Reading a nanobody interface through its variants

The target is a bacterial DUF3368 domain-containing protein, or possibly one domain of it.

Target sequence: MIIVSDTGPLAYLVAIDIADCLPQLYGQVFIPPTVLAELRHERSPAAAWASRPPPWLEVAAPRSIPADLSLDPGEREAIALALELGAERLLMDERQGREAAQALGLKVVEHWR

Starting nanobody, numbered sequentially along the chain: QVQLQESGGGLVQAGGSLRLSCAAAGRTDSIRRMGWFRQAPGKEREFVGTMWLGGGSTYYADSVKGRFIISRDNAKNTVYLQMNSLKPEDTAVYYCAARTERVGYIDDYDYWGQGTQVTVSS

Predicted structure:
Amino acid sequence: MIIVSDTGPLAYLVAIDIADCLPQLYGQVFIPPTVLAELRHERSPAAAWASRPPPWLEVAAPRSIPADLSLDPGEREAIALALELGAERLLMDERQGREAAQALGLKVVEHWR
Amino acid sequence: QVQLQESGGGLVQAGGSLRLSCAAAGRTDSIRRMGWFRQAPGKEREFVGTMWLGGGSTYYADSVKGRFIISRDNAKNTVYLQMNSLKPEDTAVYYCAARTERVGYIDDYDYWGQGTQVTVSS
């Protein structure tokens, strides 16, 4: 199973120290490079974790981004990557991003809980 | 670095099956994923499928999904492409490829084998 995560859900899972469950549940976990950069930002709760990401985390850039997405760059890239990979799930917690992803046919998962 | 050698190609009738192998040598502990590509005469090389060696997840092109299966041995130095329900349009040179870098596009590969011919007769 292949999943893509946006910044928010992954940062949350890292902050509560359960991110390692993702590969056990889903197998292959992807983030776009912009999401990696956001996780590495100095005020991110995941900054230390993202400086030495675990071996199971893949980082891939999408070849193209769907037009007319009025979303943050990380969200746009995460949606585009999920479409390109045919990801079974997209982890995204912001409502505007979730709605855009669902309109494009993606199955979206919010935070655990 | 990494050296790749494909084997198992040949001639097979439509509807038949064939299993390709890709043996990796050198710095094999650095390989993150191994994939298969193919190139028919006069066409561009196209993606067939890939396996991420860390989690064992696979991803396939639509044209082969459900017919081709990527697997590996326990040592993770060899991946296989089981090709079932073969069609004449599957005729091509099949290439094994490996990726060692974390960041890039999903179809980026660093190392390539020499290729093995698969011919599917009608």

Every structure and outcome here is a computed prediction, not a measurement.

The first variant makes the change V103A in the binder's CDR3, where Val103 rests against Val59 on a target strand. The predicted hold on the target is looser than that of the starting design, which remains the template, the best design so far. The variant has no reliably modelled position on the target. Alanine lacks valine's two methyl branches, so it probably leaves Val59 less well covered.

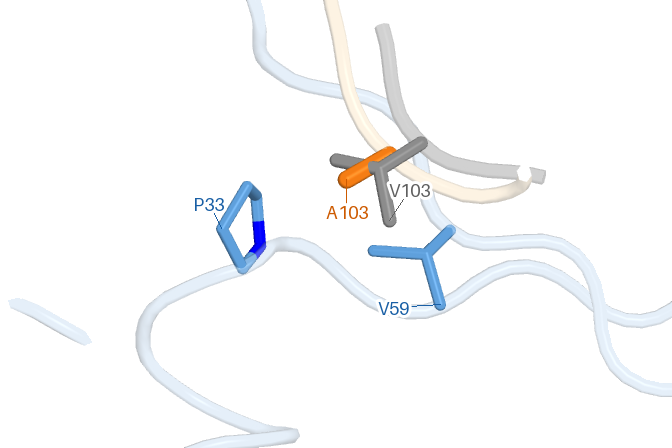
V103A near target Pro33 and Val59, with the old side chain in gray, the new in orange and target residues in blue. Each close-up shows one of several predicted models, with close polar atoms joined by dashes; the description keeps to bonds found in a majority of the models.

V103L/D107F enlarges the same valine and replaces the binder's Asp107, which forms a salt bridge with target Arg63. This variant is predicted to be a far worse binder than the template, and its placement is uncertain. Leucine may fit poorly where valine sits, and phenylalanine cannot pair with a charge as aspartate does, but the two effects cannot be separated.

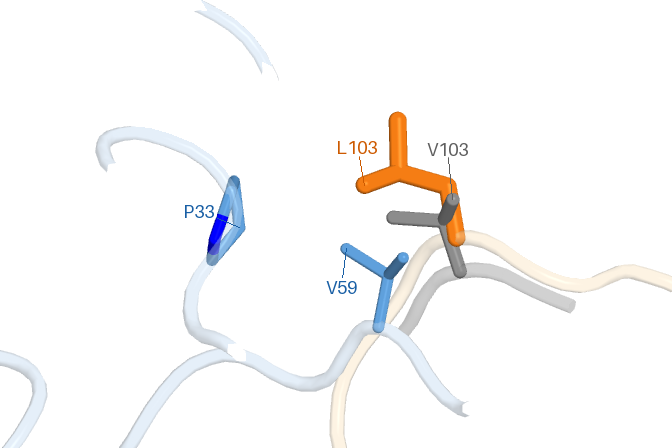
V103L beside target Pro33 and Val59.

Y105S/I106L alters two neighbours in CDR3. Tyr105 lies along the target loop of Ala61, Pro62 and Arg63, while Ile106 meets target Phe30 and Leu85. Predicted affinity falls sharply relative to the template, and no dependable complex emerges. Serine gives up a broad ring surface and leucine moves a branch point, so either could spoil the nonpolar fit.

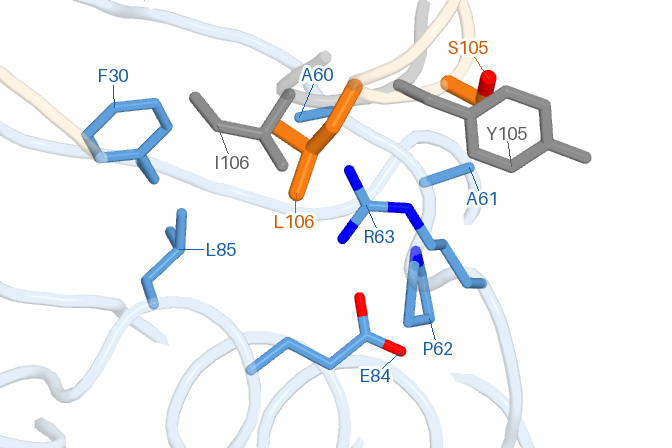
I106L and Y105S among target Phe30, Ala60 to Arg63, Glu84 and Leu85.

G55S/Y59F/Y105F/D107Q spans two loops. In CDR2, Gly55 only grazes target Gly27 and Gln28, and Tyr59 touches Ile2 and Leu85 while hydrogen bonding to the backbone of Glu84. In CDR3, Tyr105 and Asp107 both engage target Arg63. The modelled hold is tighter, and this variant becomes the template. Ser55 now sits against Gly27 and Gln28 and hydrogen bonds to the latter. Phe59 keeps only Leu85, Phe105 keeps the tyrosine's partners, and Gln107 just brushes Arg63. Serine's new contacts may explain the gain, although no change is tested alone. The combination can evidently do without the tyrosine hydroxyls and the Asp107 salt bridge.

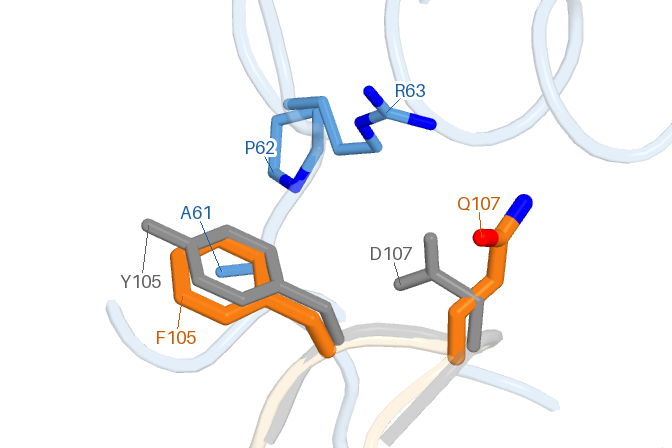
Y105F and D107Q beside target Ala61, Pro62 and Arg63.

S55R/R102N replaces that serine, with its bond to target Gln28, and the binder's Arg102. This CDR3 arginine hydrogen bonds to the backbone of target Pro53, Pro54 and Leu57, leans on Pro53 and Val59, and pairs its own backbone with Val59. The variant is expected to bind much less well than the template, and it cannot be placed with confidence. Asparagine is probably too short to span those backbone oxygens, and an arginine at 55 may be too bulky.

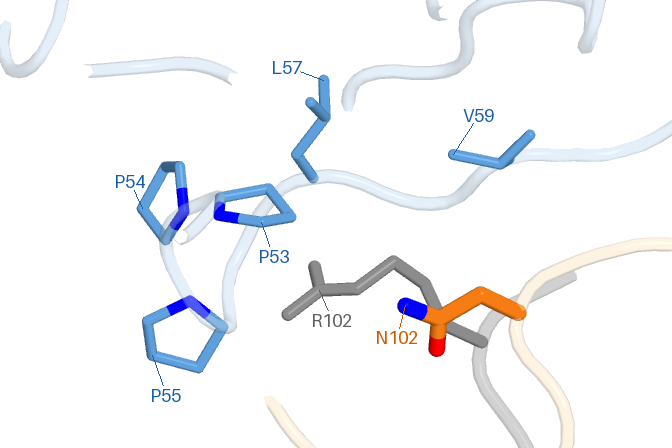
R102N near target Pro53, Pro54, Pro55, Leu57 and Val59.

S57P/F105T changes the binder's Ser57, a CDR2 residue hydrogen bonded to the backbone of target Met1, and Phe105, which covers target Ala61 to Arg63. Computed affinity drops far below the template's, with no trustworthy binding arrangement. Proline restricts the backbone and cannot donate a hydrogen bond, while threonine offers much less surface than a ring. Either could be responsible.

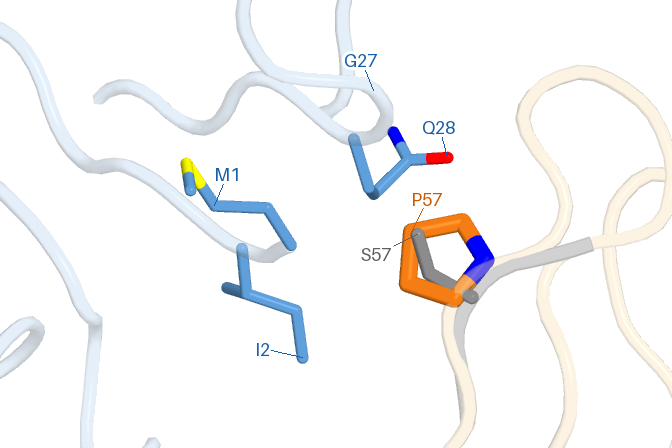
S57P, laid onto the earlier design's pose, near target Met1, Ile2, Gly27 and Gln28.

S57R changes only that serine, the partner of the target's Met1 backbone. It leaves the predicted hold far looser than the template's, and the binder's position is unresolved. A long, charged side chain probably finds too little room beside the target's amino terminus.

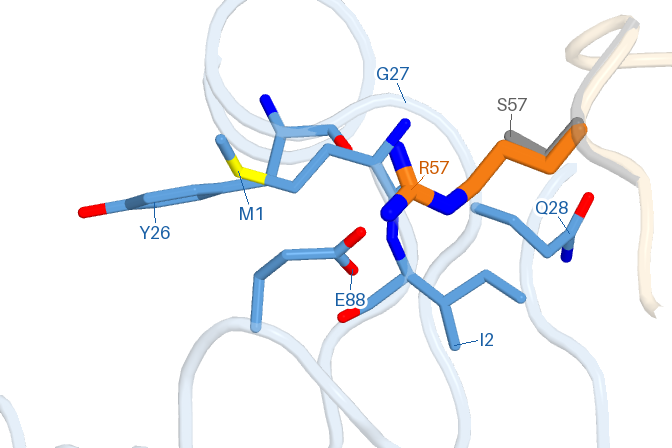
S57R, laid onto the earlier design's pose, near target Met1, Ile2, Tyr26, Gly27, Gln28 and Glu88.

R32K/F59Y/R102L/I106L reaches all three binder loops. Arg32 in CDR1 forms a salt bridge with target Glu58 and hydrogen bonds to the backbone of Pro55 and Leu57. Phe59 touches Leu85, Arg102 binds the backbone around Pro53 to Leu57, and Ile106 contacts Phe30, Ala60 and Leu85. The variant is modelled as a far worse binder than the template, without a credible docked structure. Lysine keeps the charge but lacks arginine's flat spread of hydrogen bond donors, and a leucine side chain has no donors at all. Weakening both arginine sites is a plausible cause, though the other changes may contribute.

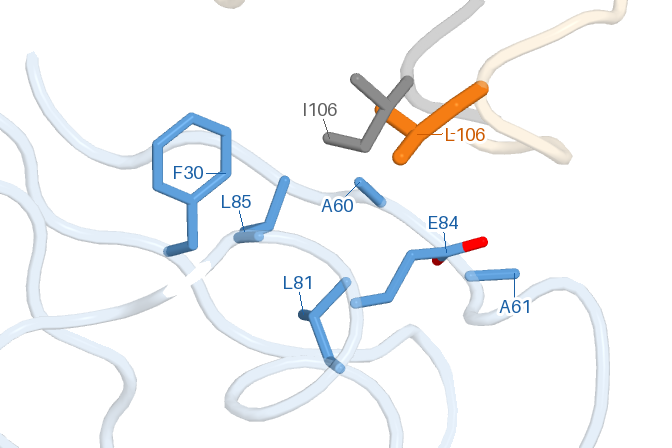
I106L among target Phe30, Ala60, Ala61, Leu81, Glu84 and Leu85.

G54I adds a side chain at a CDR2 position that makes no lasting contact with the target. Predicted affinity increases, and the variant becomes the template. Ile54 settles against target Pro55 and Trp56, and the binder's Phe59 picks up contact with target Ile2. Proline and tryptophan rings present nonpolar faces, so the gain likely comes from covering a surface that glycine could not reach.

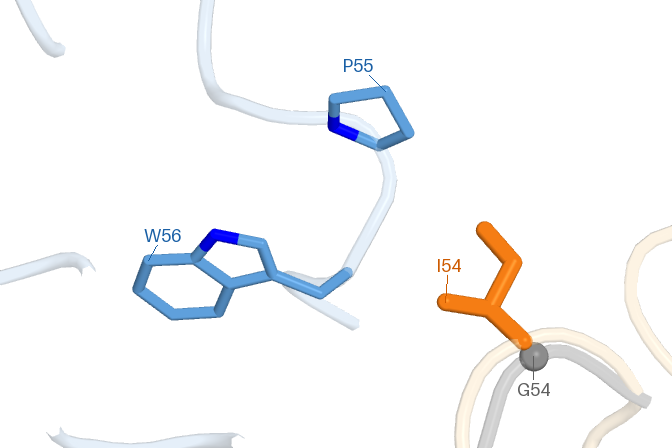
G54I beside target Pro55 and Trp56.

I54V/S57R/R102M/F105L shortens the isoleucine on target Pro55 and Trp56 and replaces Ser57, now bonded to the backbone of both Met1 and Gln28. It also removes Arg102 from its backbone partners and Phe105 from the Ala61 to Arg63 loop. The computed hold is much looser than the template's, and the placement is unreliable. S57R was damaging alone and may suffice here. Methionine also cannot supply arginine's hydrogen bonds, so little can be learned about the valine or leucine.

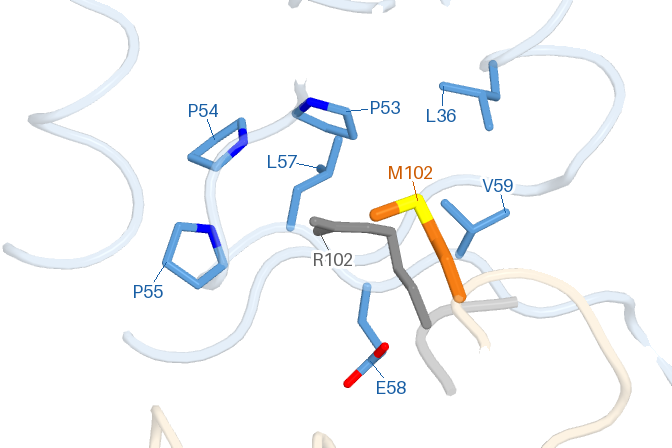
R102M near target Leu36, Pro53 to Pro55 and Leu57 to Val59.

S57A removes the serine hydroxyl at the position bonded to the backbone of target Met1 and Gln28. The variant is predicted to bind about as well as the template, which stays unchanged. Ala57 loses the hydrogen bonds but rests against Gln28. Taken with the arginine and proline variants, this suggests that a small residue with an unrestricted backbone matters more here than the hydroxyl does.

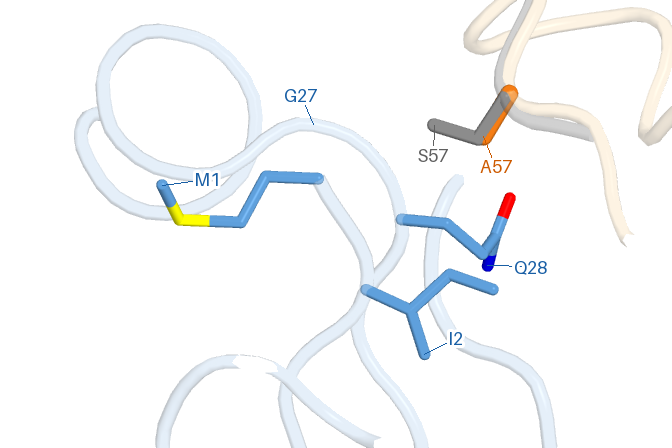
S57A near target Met1, Ile2, Gly27 and Gln28.

I106G removes the binder side chain that meets target Phe30, Ala60 and Leu85. Expected affinity decreases greatly against the template, and no convincing complex is obtained. Glycine probably leaves this hydrophobic patch uncovered and may also make CDR3 more flexible. As a lone change, it shows directly how much the prediction depends on Ile106.

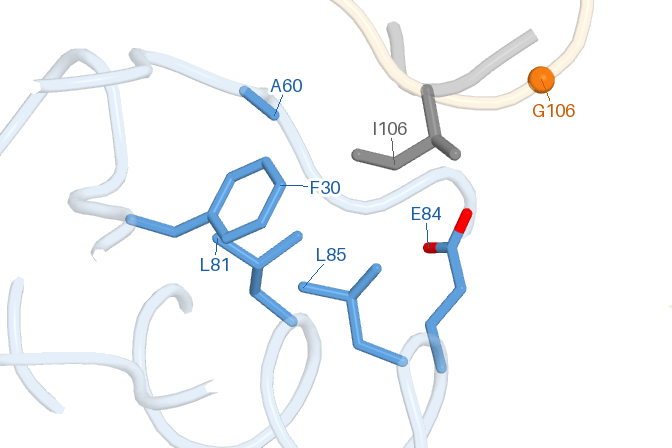
I106G, laid onto the earlier design's pose, near target Phe30, Ala60, Leu81, Glu84 and Leu85.

R32Y/W52F/I54G/Q107D replaces Arg32, the partner of target Glu58 and the nearby backbone, and Trp52, which spreads from CDR2 over target Ile2, Gln28, Phe30 and Glu58. It also takes Ile54 off Pro55 and Trp56 and swaps Gln107, here hydrogen bonded to Arg63. The modelled hold is far looser than the template's. Tyr32 makes no persistent contact, Phe52 retains only Phe30 and Glu58, and Gly54 hardly reaches Pro55. The binder appears to shift: its Ser55 leaves Gly27 and Gln28 to bond with Glu58, its Ser57 leans on Gln28, and its Val103 meets Pro33. Asp107 restores the salt bridge with Arg63, but this apparently cannot offset the losses.

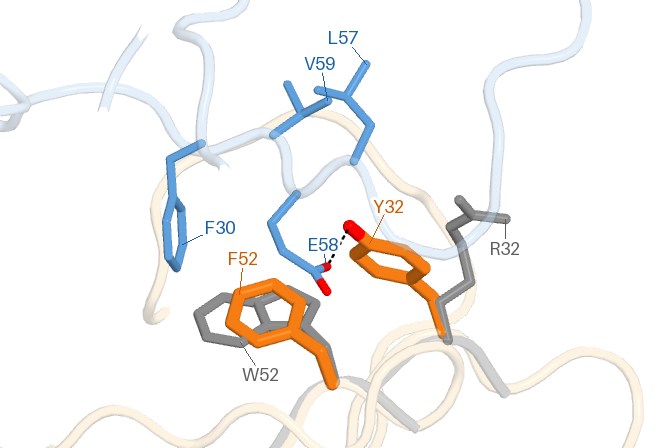
W52F and R32Y near target Phe30, Leu57, Glu58 and Val59, with the old binder laid onto the new pose.

D108E/Y109F changes two CDR3 residues, neither of which has a stable contact with the target in the template. The variant is predicted to be a better binder and becomes the template. Glu108 and Phe109 also stay clear of the target, while the binder's Trp52 and Phe59 lose touch with target Ile2. The contacts do not explain the gain, and an effect on the shape of CDR3 is only a guess.

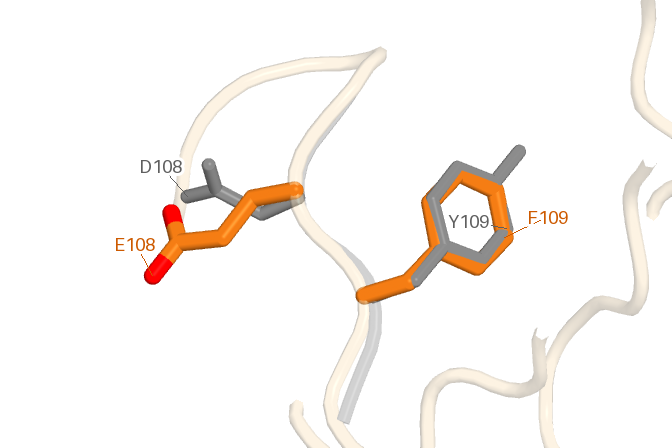
D108E and Y109F, with no target residue close enough to be drawn.

F59R/F105M replaces two binder rings: Phe59, now against Glu84 and Leu85 on a target helix, and Phe105, against Ala61 and Arg63. Computed affinity decreases relative to the template. Arg59 hydrogen bonds to the Glu84 backbone but gives up Leu85, and Met105 touches only Arg63. The binder's Trp52 regains Ile2, while its Ile106 moves from Phe30 and Ala60 toward Leu81 and Glu84. The rings may help seat Ile106 on its patch, though neither change can be singled out.

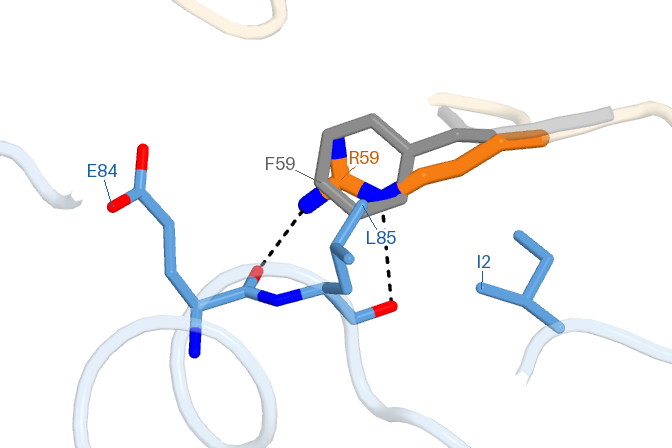
F59R near target Ile2, Glu84 and Leu85.

S55A/R102F/F105I/I106F removes the hydroxyl beside target Gln28 and reshapes CDR3, where Arg102 binds the backbone around Pro53 to Leu57, Phe105 meets Ala61 and Arg63, and Ile106 covers Phe30, Ala60 and Leu85. The predicted hold is far looser than the template's, and the variant finds no well-supported position. Nonpolar bulk probably cannot replace arginine's hydrogen bonds, and the new shapes at 105 and 106 may fit poorly too.

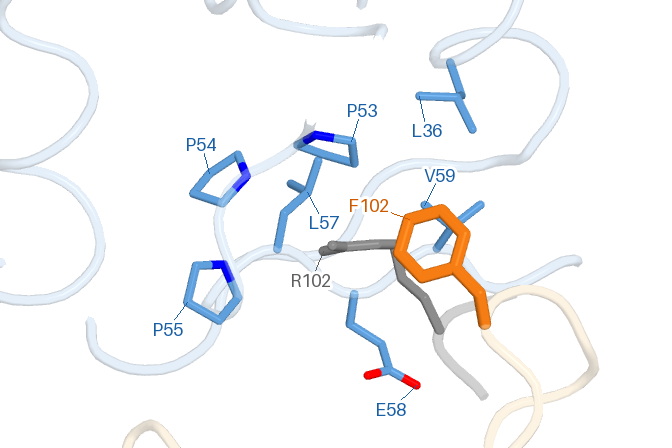
R102F near target Leu36, Pro53 to Pro55 and Leu57 to Val59.

The best design overall carries G54I/G55S/Y59F/Y105F/D107Q/D108E/Y109F. It is predicted to bind far better than the starting nanobody, through a confidently modelled interface.

Final sequence: QVQLQESGGGLVQAGGSLRLSCAAAGRTDSIRRMGWFRQAPGKEREFVGTMWLISGSTFYADSVKGRFIISRDNAKNTVYLQMNSLKPEDTAVYYCAARTERVGFIQEFDYWGQGTQVTVSS

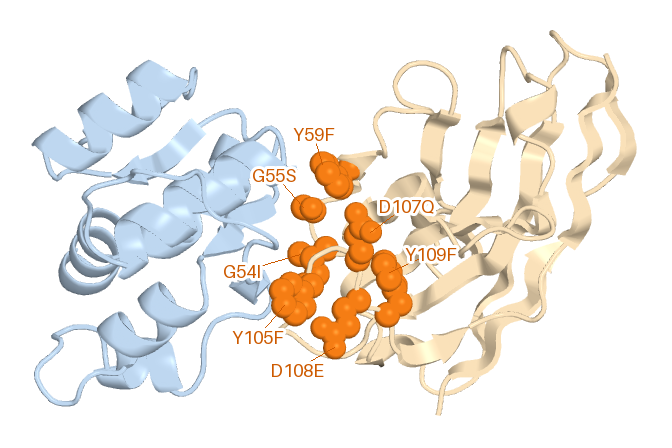
The whole final complex, with the target in pale blue, the binder in pale orange and side chains that differ from the start as orange spheres.

For this target, the predictions favor a binder that grips the exposed backbone from Pro53 to Ala61 and covers the nonpolar patches around it. Binder Arg32 and Arg102 donate hydrogen bonds to that backbone, Arg102 and Gly104 pair with it through their main chains, and Arg32 and Arg33 form salt bridges with target Glu58. Every variant replacing Arg32 or Arg102 fares far worse, though always alongside other changes.

The clearest nonpolar preferences are binder Ile106 on target Phe30, Ala60 and Leu85, Val103 on Val59, and Ile54 on Pro55 and Trp56. With less direct support, the predictions also favor rings at binder positions 52, 59 and 105, serine at 55 beside target Gln28, and the unexplained Glu108 and Phe109 pair. Position 57 suits serine or alanine, and a salt bridge to target Arg63 appears optional. The changes to avoid are bulk at 57, trimming the side chains at 103 or 106, and giving up the backbone-binding arginines or the interface rings.